# Editing an antibody Fv against a DUF1330 protein

The target was a DUF1330 domain-containing protein from Alphaproteobacteria. Every structure and binding outcome here is a prediction, with no experimental measurement behind it.

Target sequence: MHSAYLIVEIEVKDSQAYKAYTAATPAVVAKYGGEFIVRGGRVDTREGAAPAGRVVVIRFPSYEKARAFYDCEDYAALLALRLSITDSRAFIVEGAD

Starting Fv: VH: QVQLVQSGAEVKKPGSSVKVSCKASGGTIKNDQISWVRQAPGQGLEWMGWILIIINLTNYAQKFQGRVIITADESSNTAYMELNSLKSEDTAVYYCAKEGFIIKSDGRPLRWFGFVIWGQGTMVTVSS VL: DIVLTQTPLSLPVSLGDQASISCRSSQSIDHSNPFNPFHWYLQKPGQSPKLLIYKVSNRHSGVPDRFSGSGSGTDFTLKISRVEAEDLGVYFCSQLGRSLTETFGAGTKLELK

In silico complex, binder last:
């Protein structure tokens, strides 16, 4: 079973509401075995356009767990908030391990 | 299926406050976004604000900022809307409503349906 | 702030007529962002509003296929192919904006001639 990664690029439009979002998401992520491995760290762009805003990478124990997290009821309202206060894009990719 | 049941009609004097309750049954509201919408007699719908209960975050329409307080009590599964400094133009039916997040049968979320569940409404009359 | 302009405000019909209700938004929907959804509600006399059409064109559960929604950008339309008595009431368009703010149109009353 391969690890999987939820990758999000986030341009924050409401920083106060975004702080509330970021405070709440770790508990939901942990329920699905997720671990933040990148959370707004420095970015050094080598080719192409730079990521817009922050980069977040969450490692999950499987592709199915990453999808289950994103689709779960506990995350749904938090996802709604994030999408309403940011310009962001997100995708899930399976690891090679 | 969640159902929303609101408190009964109220008659208030100008300058007073009202607090309307919205109790959910058939499911917990802790993961929900609850909005309050009002409708003056013969008029359209006016969004007042929401609460995102899991993080206790509120957002109010600018018109009501400073007069409205939206809260929730997870233990009683109830949301509340308090409107202060009442005026005659606040006479309206006040609704609570829940945004819809439905998981499709294939496991993918169908993220936004608008207000899929509405309370029955609470008439608030403000008169001297 | 988003402003939704509905036309007409009153729509007299006979049962069996086709009906068309327009809603124009002051701000374009970003169809690539699932958070700028546009919806239609029906409020029958003495009742709470009920969701009819979500995300421009999707019928909510239990809504007959005689209802259809369409539109893009700033211009949206609700059509009823054959009006029945149960369709009478006030139709509201709505649009969800930034920070989950909601805006409603003024309503269109569908009533018998």
């Amino acid at each position: 079973m391969h690890s999987a990664y939820l990758i999000v690029e986030i341009e924050v439009k409401d920083s106060q509401a975004y702080k509330a979002y970021t405070a709440a998401t770790p508990a939901v992520v942990a329920k699905y075995g997720g671990e933040f491995i990148v959370r707004g760290g420095r970015v050094d762009t080598r080719e192409g356009a730079a990521p817009a805003g922050r980069v977040v990478v969450i490692r999950f124990p499987s592709y199915e767990k990453a999808r289950a997290f994103y689709d779960c009821e506990d995350y749904a309202a938090l996802l709604a908030l994030r999408l309403s206060i940011t310009d962001s894009r997100a995708f899930i990719v399976e690891g090679a391990d | 299926q969640v159902q929303l049941v609101q408190s009964g009609a109220e008659v208030k004097k100008p300058g007073s406050s009202v607090k309307v309750s919205c109790k959910a049954s058939g499911g917990t509201i802790k993961n929900d976004q609850i909005s309050w919408v009002r409708q003056a007699p013969g008029q359209g719908l006016e969004w007042m604000g929401w609460i995102l209960i899991i993080i206790n975050l509120t957002n109010y329409a600018q018109k009501f900022q400073g007069r409205v307080i939206i809260t929730a009590d997870e233990s009683s599964n109830t949301a509340y809307m308090e409107l202060n400094s009442l005026k005659s133009e606040d006479t309206a039916v006040y609704y609570c409503a829940k945004e819809g997040f439905i998981i499709k049968s294939d496991g993918r979320p169908l993220r936004w349906f608008g207000f899929v569940i509405w309370g029955q409404g609470t008439m608030v009359t403000v008169s001297s | 702030d988003i402003v939704l302009t509905q036309t007409p405000l009153s729509l007299p019909v006979s049962l069996g007529d086709q009906a068309s209700i327009s809603c124009r938004s002051s701000q374009s929907i970003d169809h690539s962002n699932p958070f700028n959804p546009f919806h239609w509600y029906l409020q029958k006399p003495g009742q709470s509003p009920k969701l009819l059409i979500y995300k421009v064109s999707n019928r909510h559960s239990g809504v007959p296929d005689r209802f259809s929604g369409s539109g893009s950008g700033t211009d949206f339309t609700l059509k009823i192919s054959r009006v029945e008595a149960e369709d009478l009431g006030v139709y509201f368009c709505s649009q969800l904006g930034r920070s989950l703010t909601e805006t409603f149109g003024a309503g269109t009353k569908l009533e018998l001639k």

Residues are numbered sequentially along each chain; those marked VH or VL belong to the antibody. The starting design lay across a helical face of the target. In CDR-H2, VH Trp50, Leu52, Ile55 and Leu57 covered a nonpolar patch around target Ala20, Ala77 and Leu81. CDR-H3 reached target Asp71, Ala76, Leu79 and Ala80, while CDR-L3 extended from target Ala80 to Asp87. Each round was compared with the parent, the best design up to that point.

Round 1. With VH L57R in CDR-H2, computed binding went down sharply. The leucine had rested against target Ala17, Ala20 and Leu81, whereas the arginine variant could not be placed reliably. That nonpolar surface probably offered a charged side chain little to make up for the water it would shed.

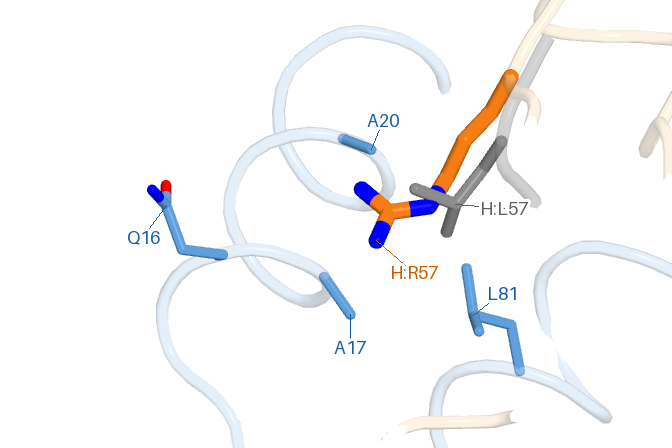
VH L57R beside target Ala17, Ala20 and Leu81, with the old side chain gray, the new one orange and target residues blue. Dashes in these pictures mark polar contacts in a single prediction; only those that persist from model to model count as bonds in the text.

Round 2. VL P34Y, in CDR-L1, came out far behind in the prediction. The proline had made no lasting contact with the target, and the variant's position was uncertain, so contacts did not explain the loss. Proline restricts the backbone and may have shaped the loop.

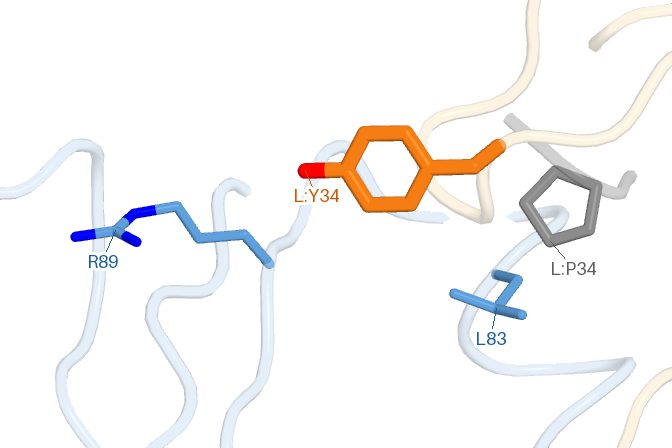
VL P34Y overlaid on the parent's pose, near target Leu83 and Arg89.

Round 3. The combination of VH I55F, VH L57Y and VL F35Y was predicted to bind more weakly. VH Ile55 had touched target Ala20, Ala24 and Leu78, next to the patch under VH Leu57, while VL Phe35 only grazed target Leu83. No dependable complex emerged. Two aromatic rings may have crowded CDR-H2 against the target, but no edit could be blamed individually.

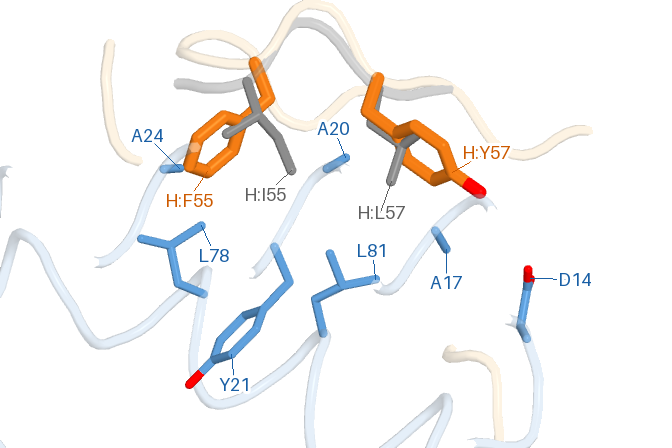
VH I55F and L57Y overlaid on the parent's pose, near target Ala17, Ala20, Ala24, Leu78 and Leu81.

Round 4. The combination of VH Q33I, VH I55A and VL F35Y was predicted to bind much more tightly. In CDR-H1, VH Ile33 met target Ala77, where glutamine had found no regular partner. VH Ala55 kept only the contact with target Ala20, and VL Tyr35 settled against target Leu83 and Ser84. VH Phe113 also took over from VH Trp112 on target Ala80. Added nonpolar contact and less bulk in CDR-H2 may have improved the fit, though their shares could not be separated. This variant became the parent.

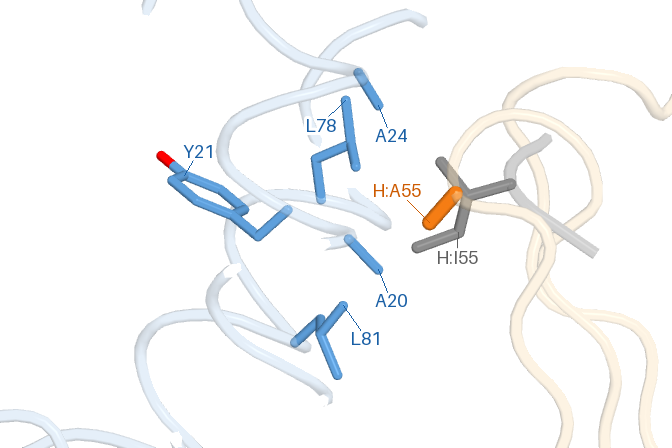
VH I55A near target Ala20, Ala24 and Leu78.

Round 5. VL R98V, in CDR-L3, was computed to be strongly unfavorable. The arginine had hydrogen-bonded to the backbone of target Thr86 and formed a salt bridge with target Asp87. Valine's side chain could supply neither, which plausibly explained why the variant found no convincing placement.

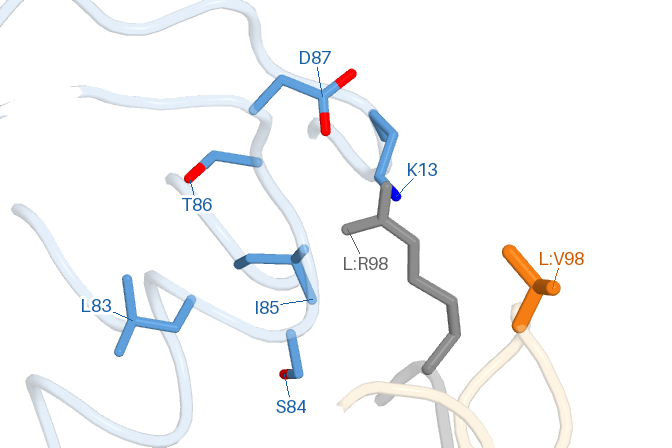
VL R98V near target Thr86 and Asp87.

Round 6. VH I53K with VH R111I came out ahead in the prediction. Neither isoleucine nor lysine at VH 53, in CDR-H2, engaged the target consistently. In CDR-H3, VH Arg111 had lain against target Tyr70 and Leu79 and paired with target Asp71; isoleucine touched target Ala76 instead. VL Ser99 gained a hydrogen bond to target Asp14. The salt bridge was thus dispensable in this setting, although it was unclear which edit helped. Both were carried forward.

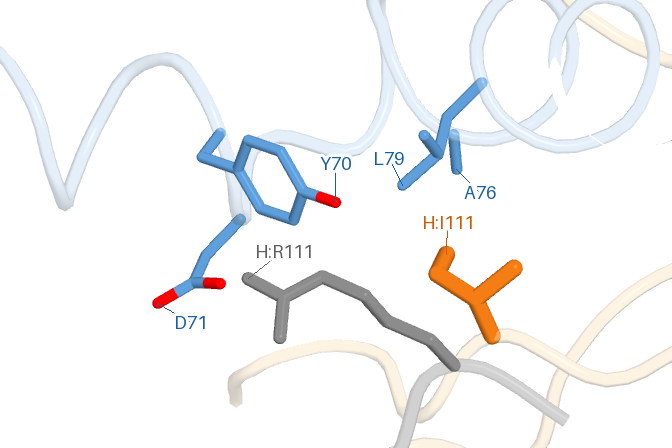
VH R111I near target Tyr70, Asp71, Ala76 and Leu79.

Round 7. Computed binding went down with VH P109L and VL L100F. VH Pro109, in CDR-H3, had touched target Asp71, a contact leucine did not keep. In CDR-L3, the phenylalanine retained target Ala80 and Ser84 but gave up target Leu81 and the backbone hydrogen bond to Ser84. VH Ile33 also left target Ala77. The flat ring may have fitted less well than a branched leucine, though either edit could have been responsible.

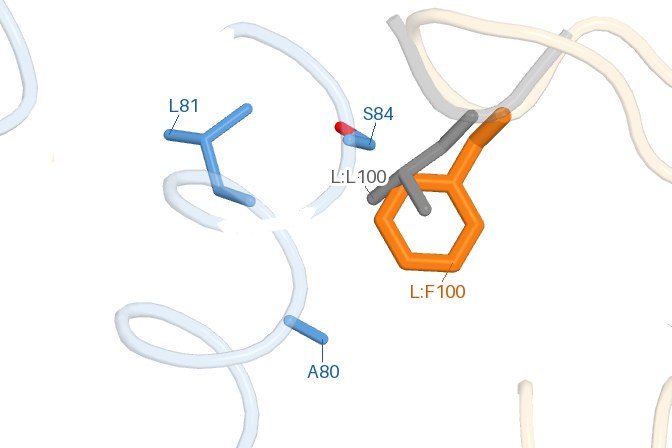
VL L100F near target Ala80, Leu81 and Ser84.

Round 8. VH L52Y with VH I111V was far inferior by the score. VH Leu52 had nestled among target Ala77, Leu78 and Leu81, and VH Ile111 against target Ala76. The variant yielded no trustworthy complex. Tyrosine may have been too large and polar for its patch, but the shorter valine could also have contributed.

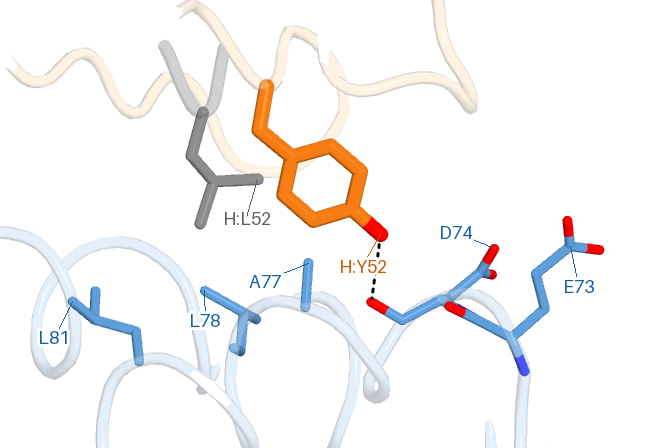
VH L52Y near target Ala77, Leu78 and Leu81.

Round 9. Together, VH I33T, VH F101L and VL N33D were predicted to bind much more weakly. The threonine lost isoleucine's contact with target Ala77, and the leucine in CDR-H3 kept target Ala76 but not Glu73. In CDR-L1, the aspartate lost asparagine's faint touch on target Leu83. VH Trp50, VH Ala55 and VL Ser99 shed contacts too. VH Lys30 and Ile54 newly reached target Asp74, apparently too little to offset such widespread loosening.

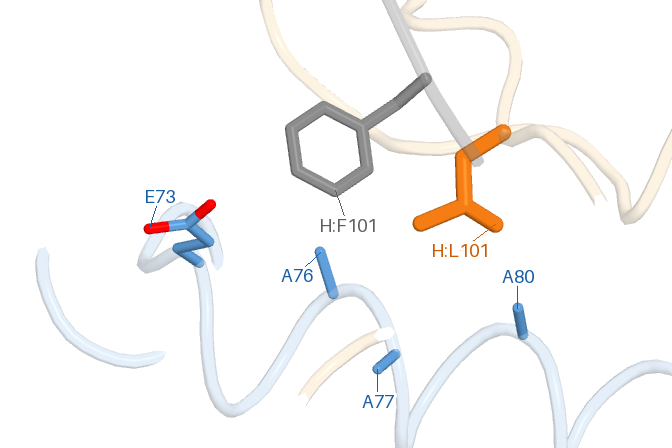
VH F101L near target Glu73, Ala76 and Ala77.

Round 10. VH F101K was computed to be favorable. The phenylalanine had leaned on target Glu73 and Ala76. Lysine kept the Ala76 contact and added a hydrogen bond to the backbone of target Asp71. Its hydrocarbon stem and positive tip probably suited this border between nonpolar and acidic surfaces. The edit joined the parent.

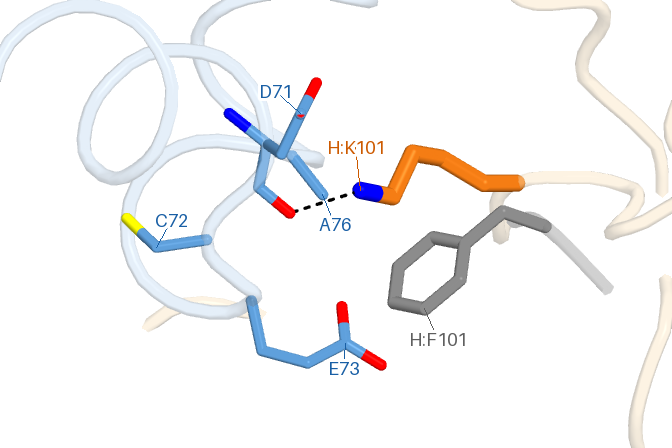
VH F101K near target Asp71, Glu73 and Ala76.

Round 11. VH P109A came out behind in the prediction. In this parent the proline merely brushed target Tyr70, and the alanine merely brushed target Asp71, so contacts explained little. Since leucine here had also been part of a setback, proline may have mattered for the shape of CDR-H3.

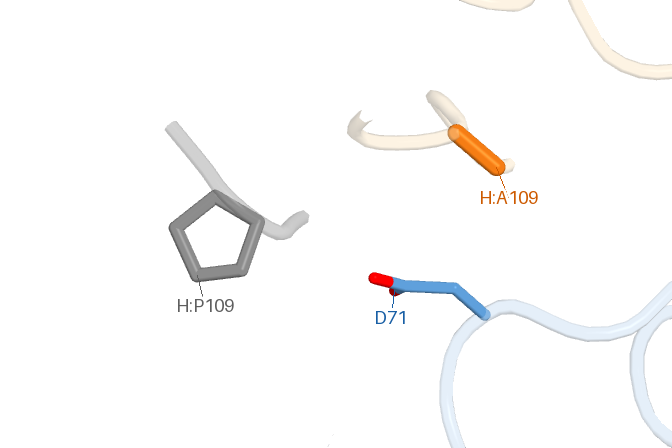
VH P109A near target Asp71, with the parent overlaid on the variant's pose.

Round 12. With VH K101R and VH F113A, computed binding went down steeply. The arginine lost lysine's hydrogen bond and only skimmed target Glu73, Ala76 and Ala77, while the alanine left target Ala80. The Fv shifted, and VH Asn31, Ile33 and Trp50 lost contacts. VH Lys30 gained a salt bridge with target Asp74 but approached the like-charged target Lys31. Keeping a positive charge at VH 101 was not enough, at least with the VH Phe113 ring removed.

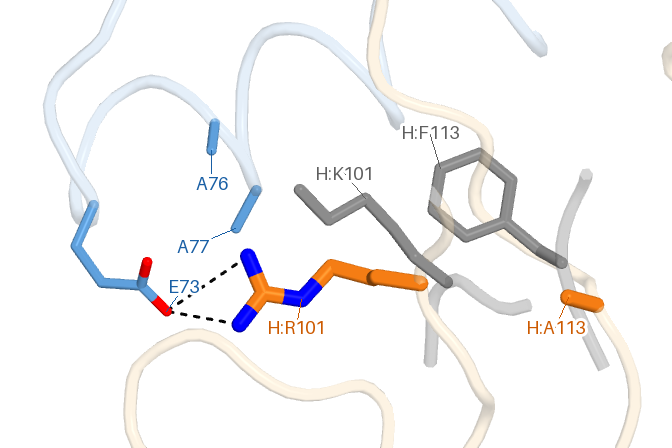
VH K101R and F113A, with target Glu73, Ala76 and Ala77 drawn and the parent overlaid on the variant's pose.

Round 13. The trio of VL Y35W, R98Y and S99I was inferior by the score. The tryptophan kept target Leu83 but not Ser84. VL Tyr98 hydrogen-bonded to target Asp14 in place of arginine's links to Thr86 and Asp87. VL Ile99 touched target Ile85 but lacked serine's backbone bond to target Ser84. VH Lys101 and VL Leu100 lost their hydrogen bonds too, while VH Ile102 reached target Cys72, Glu73 and Ala76. The new packing seemingly did not repay the lost polar contacts.

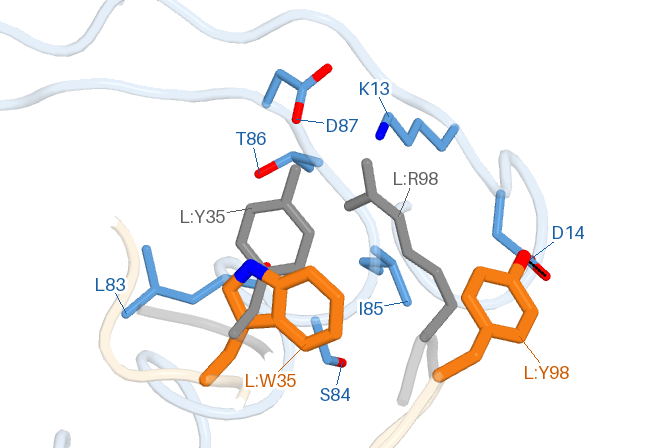
VL R98Y and Y35W near target Asp14, Leu83, Ser84, Thr86 and Asp87.

Round 14. VL R98S with VL L100F was computed to be highly unfavorable. The serine hardly reached target Asp14 and preserved neither of arginine's bonds. The phenylalanine moved to target Asp14 and Ile85, abandoning leucine's site on Ala80, Leu81 and Ser84. The Fv changed position, pulling VH Ile33 and Leu52 off target Ala77 and VH Trp50 off target Leu81. CDR-L3 may therefore have helped to seat VH as well.

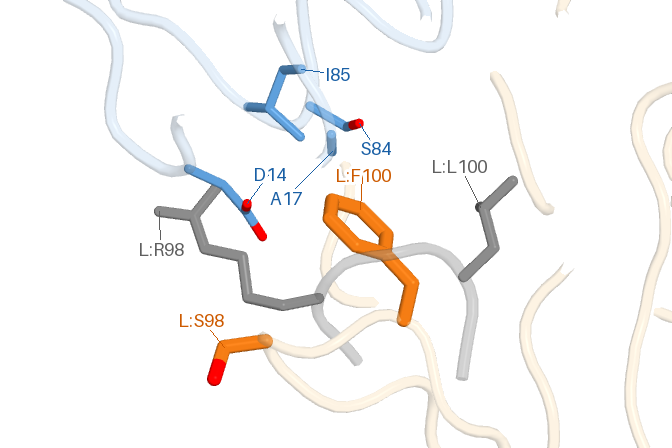
VL L100F and R98S near target Asp14, Ser84 and Ile85, with the parent overlaid on the variant's pose.

Round 15. VL G97S, in CDR-L3, was predicted to bind more weakly. The glycine had just grazed target Ser84, and serine made no persistent contact. VH Trp50 and Ala55 lost their partners, and VH Trp112 replaced VH Phe113 on target Ala80. Glycine may have allowed a backbone shape that serine disturbed.

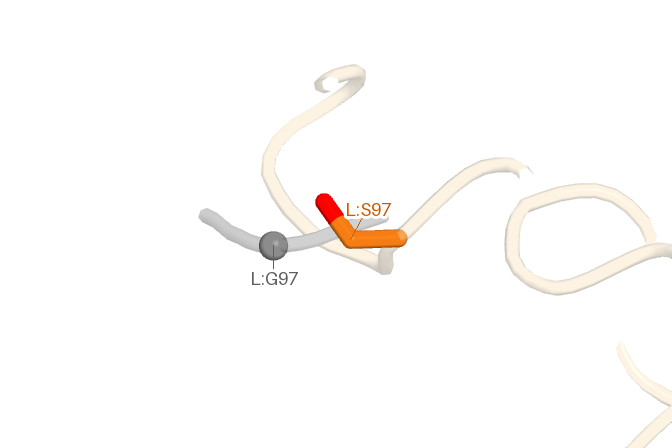
VL G97S, with no target residue near enough to be drawn.

The best design came from round 10. It carried VH Q33I, I53K, I55A, F101K and R111I, plus VL F35Y. It was predicted to bind much more tightly than the starting Fv, through a confidently modelled interface.

Final Fv: VH: QVQLVQSGAEVKKPGSSVKVSCKASGGTIKNDIISWVRQAPGQGLEWMGWILKIANLTNYAQKFQGRVIITADESSNTAYMELNSLKSEDTAVYYCAKEGKIIKSDGRPLIWFGFVIWGQGTMVTVSS VL: DIVLTQTPLSLPVSLGDQASISCRSSQSIDHSNPYNPFHWYLQKPGQSPKLLIYKVSNRHSGVPDRFSGSGSGTDFTLKISRVEAEDLGVYFCSQLGRSLTETFGAGTKLELK

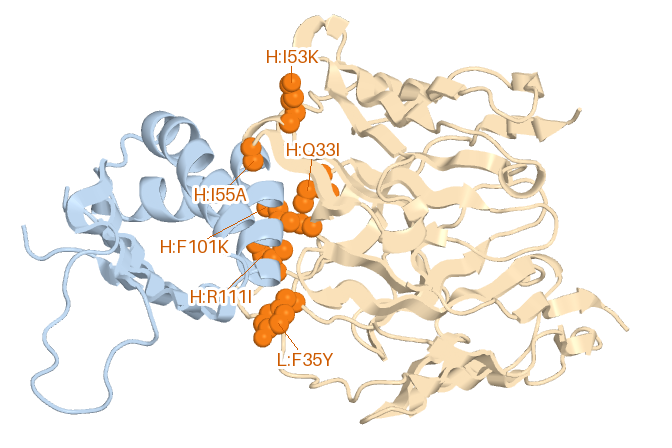
The final complex, with the target pale blue, the Fv pale orange and side chains that differ from the start as orange spheres.

The predictions favored a nonpolar center with polar anchors at its edges. VH Ile33, Trp50, Leu52, Ile54, Ala55, Leu57 and Phe113, with VL Leu100, covered target Ala17, Ala20, Ala77, Leu78, Ala80 and Leu81, while VL Tyr35 covered target Leu83 and Ser84. At one edge, VL Arg98 held target Thr86 and Asp87, beside backbone bonds from VL Ser99 and Leu100 to target Ser84. At the other, VH Lys101 met the backbone of target Asp71, VH Lys98 paired with target Glu73, and VH Asn31 bonded to target Asp74.

They disfavored arginine at VH 57 and every tested replacement of VL Arg98. Aromatic rings at VH 52, 55 and 57 or VL 100 also fared poorly, though only ever in combination with other edits. Finally, the predictions favored keeping VL Pro34, VL Gly97 and VH Pro109, which touched little but may have shaped their loops.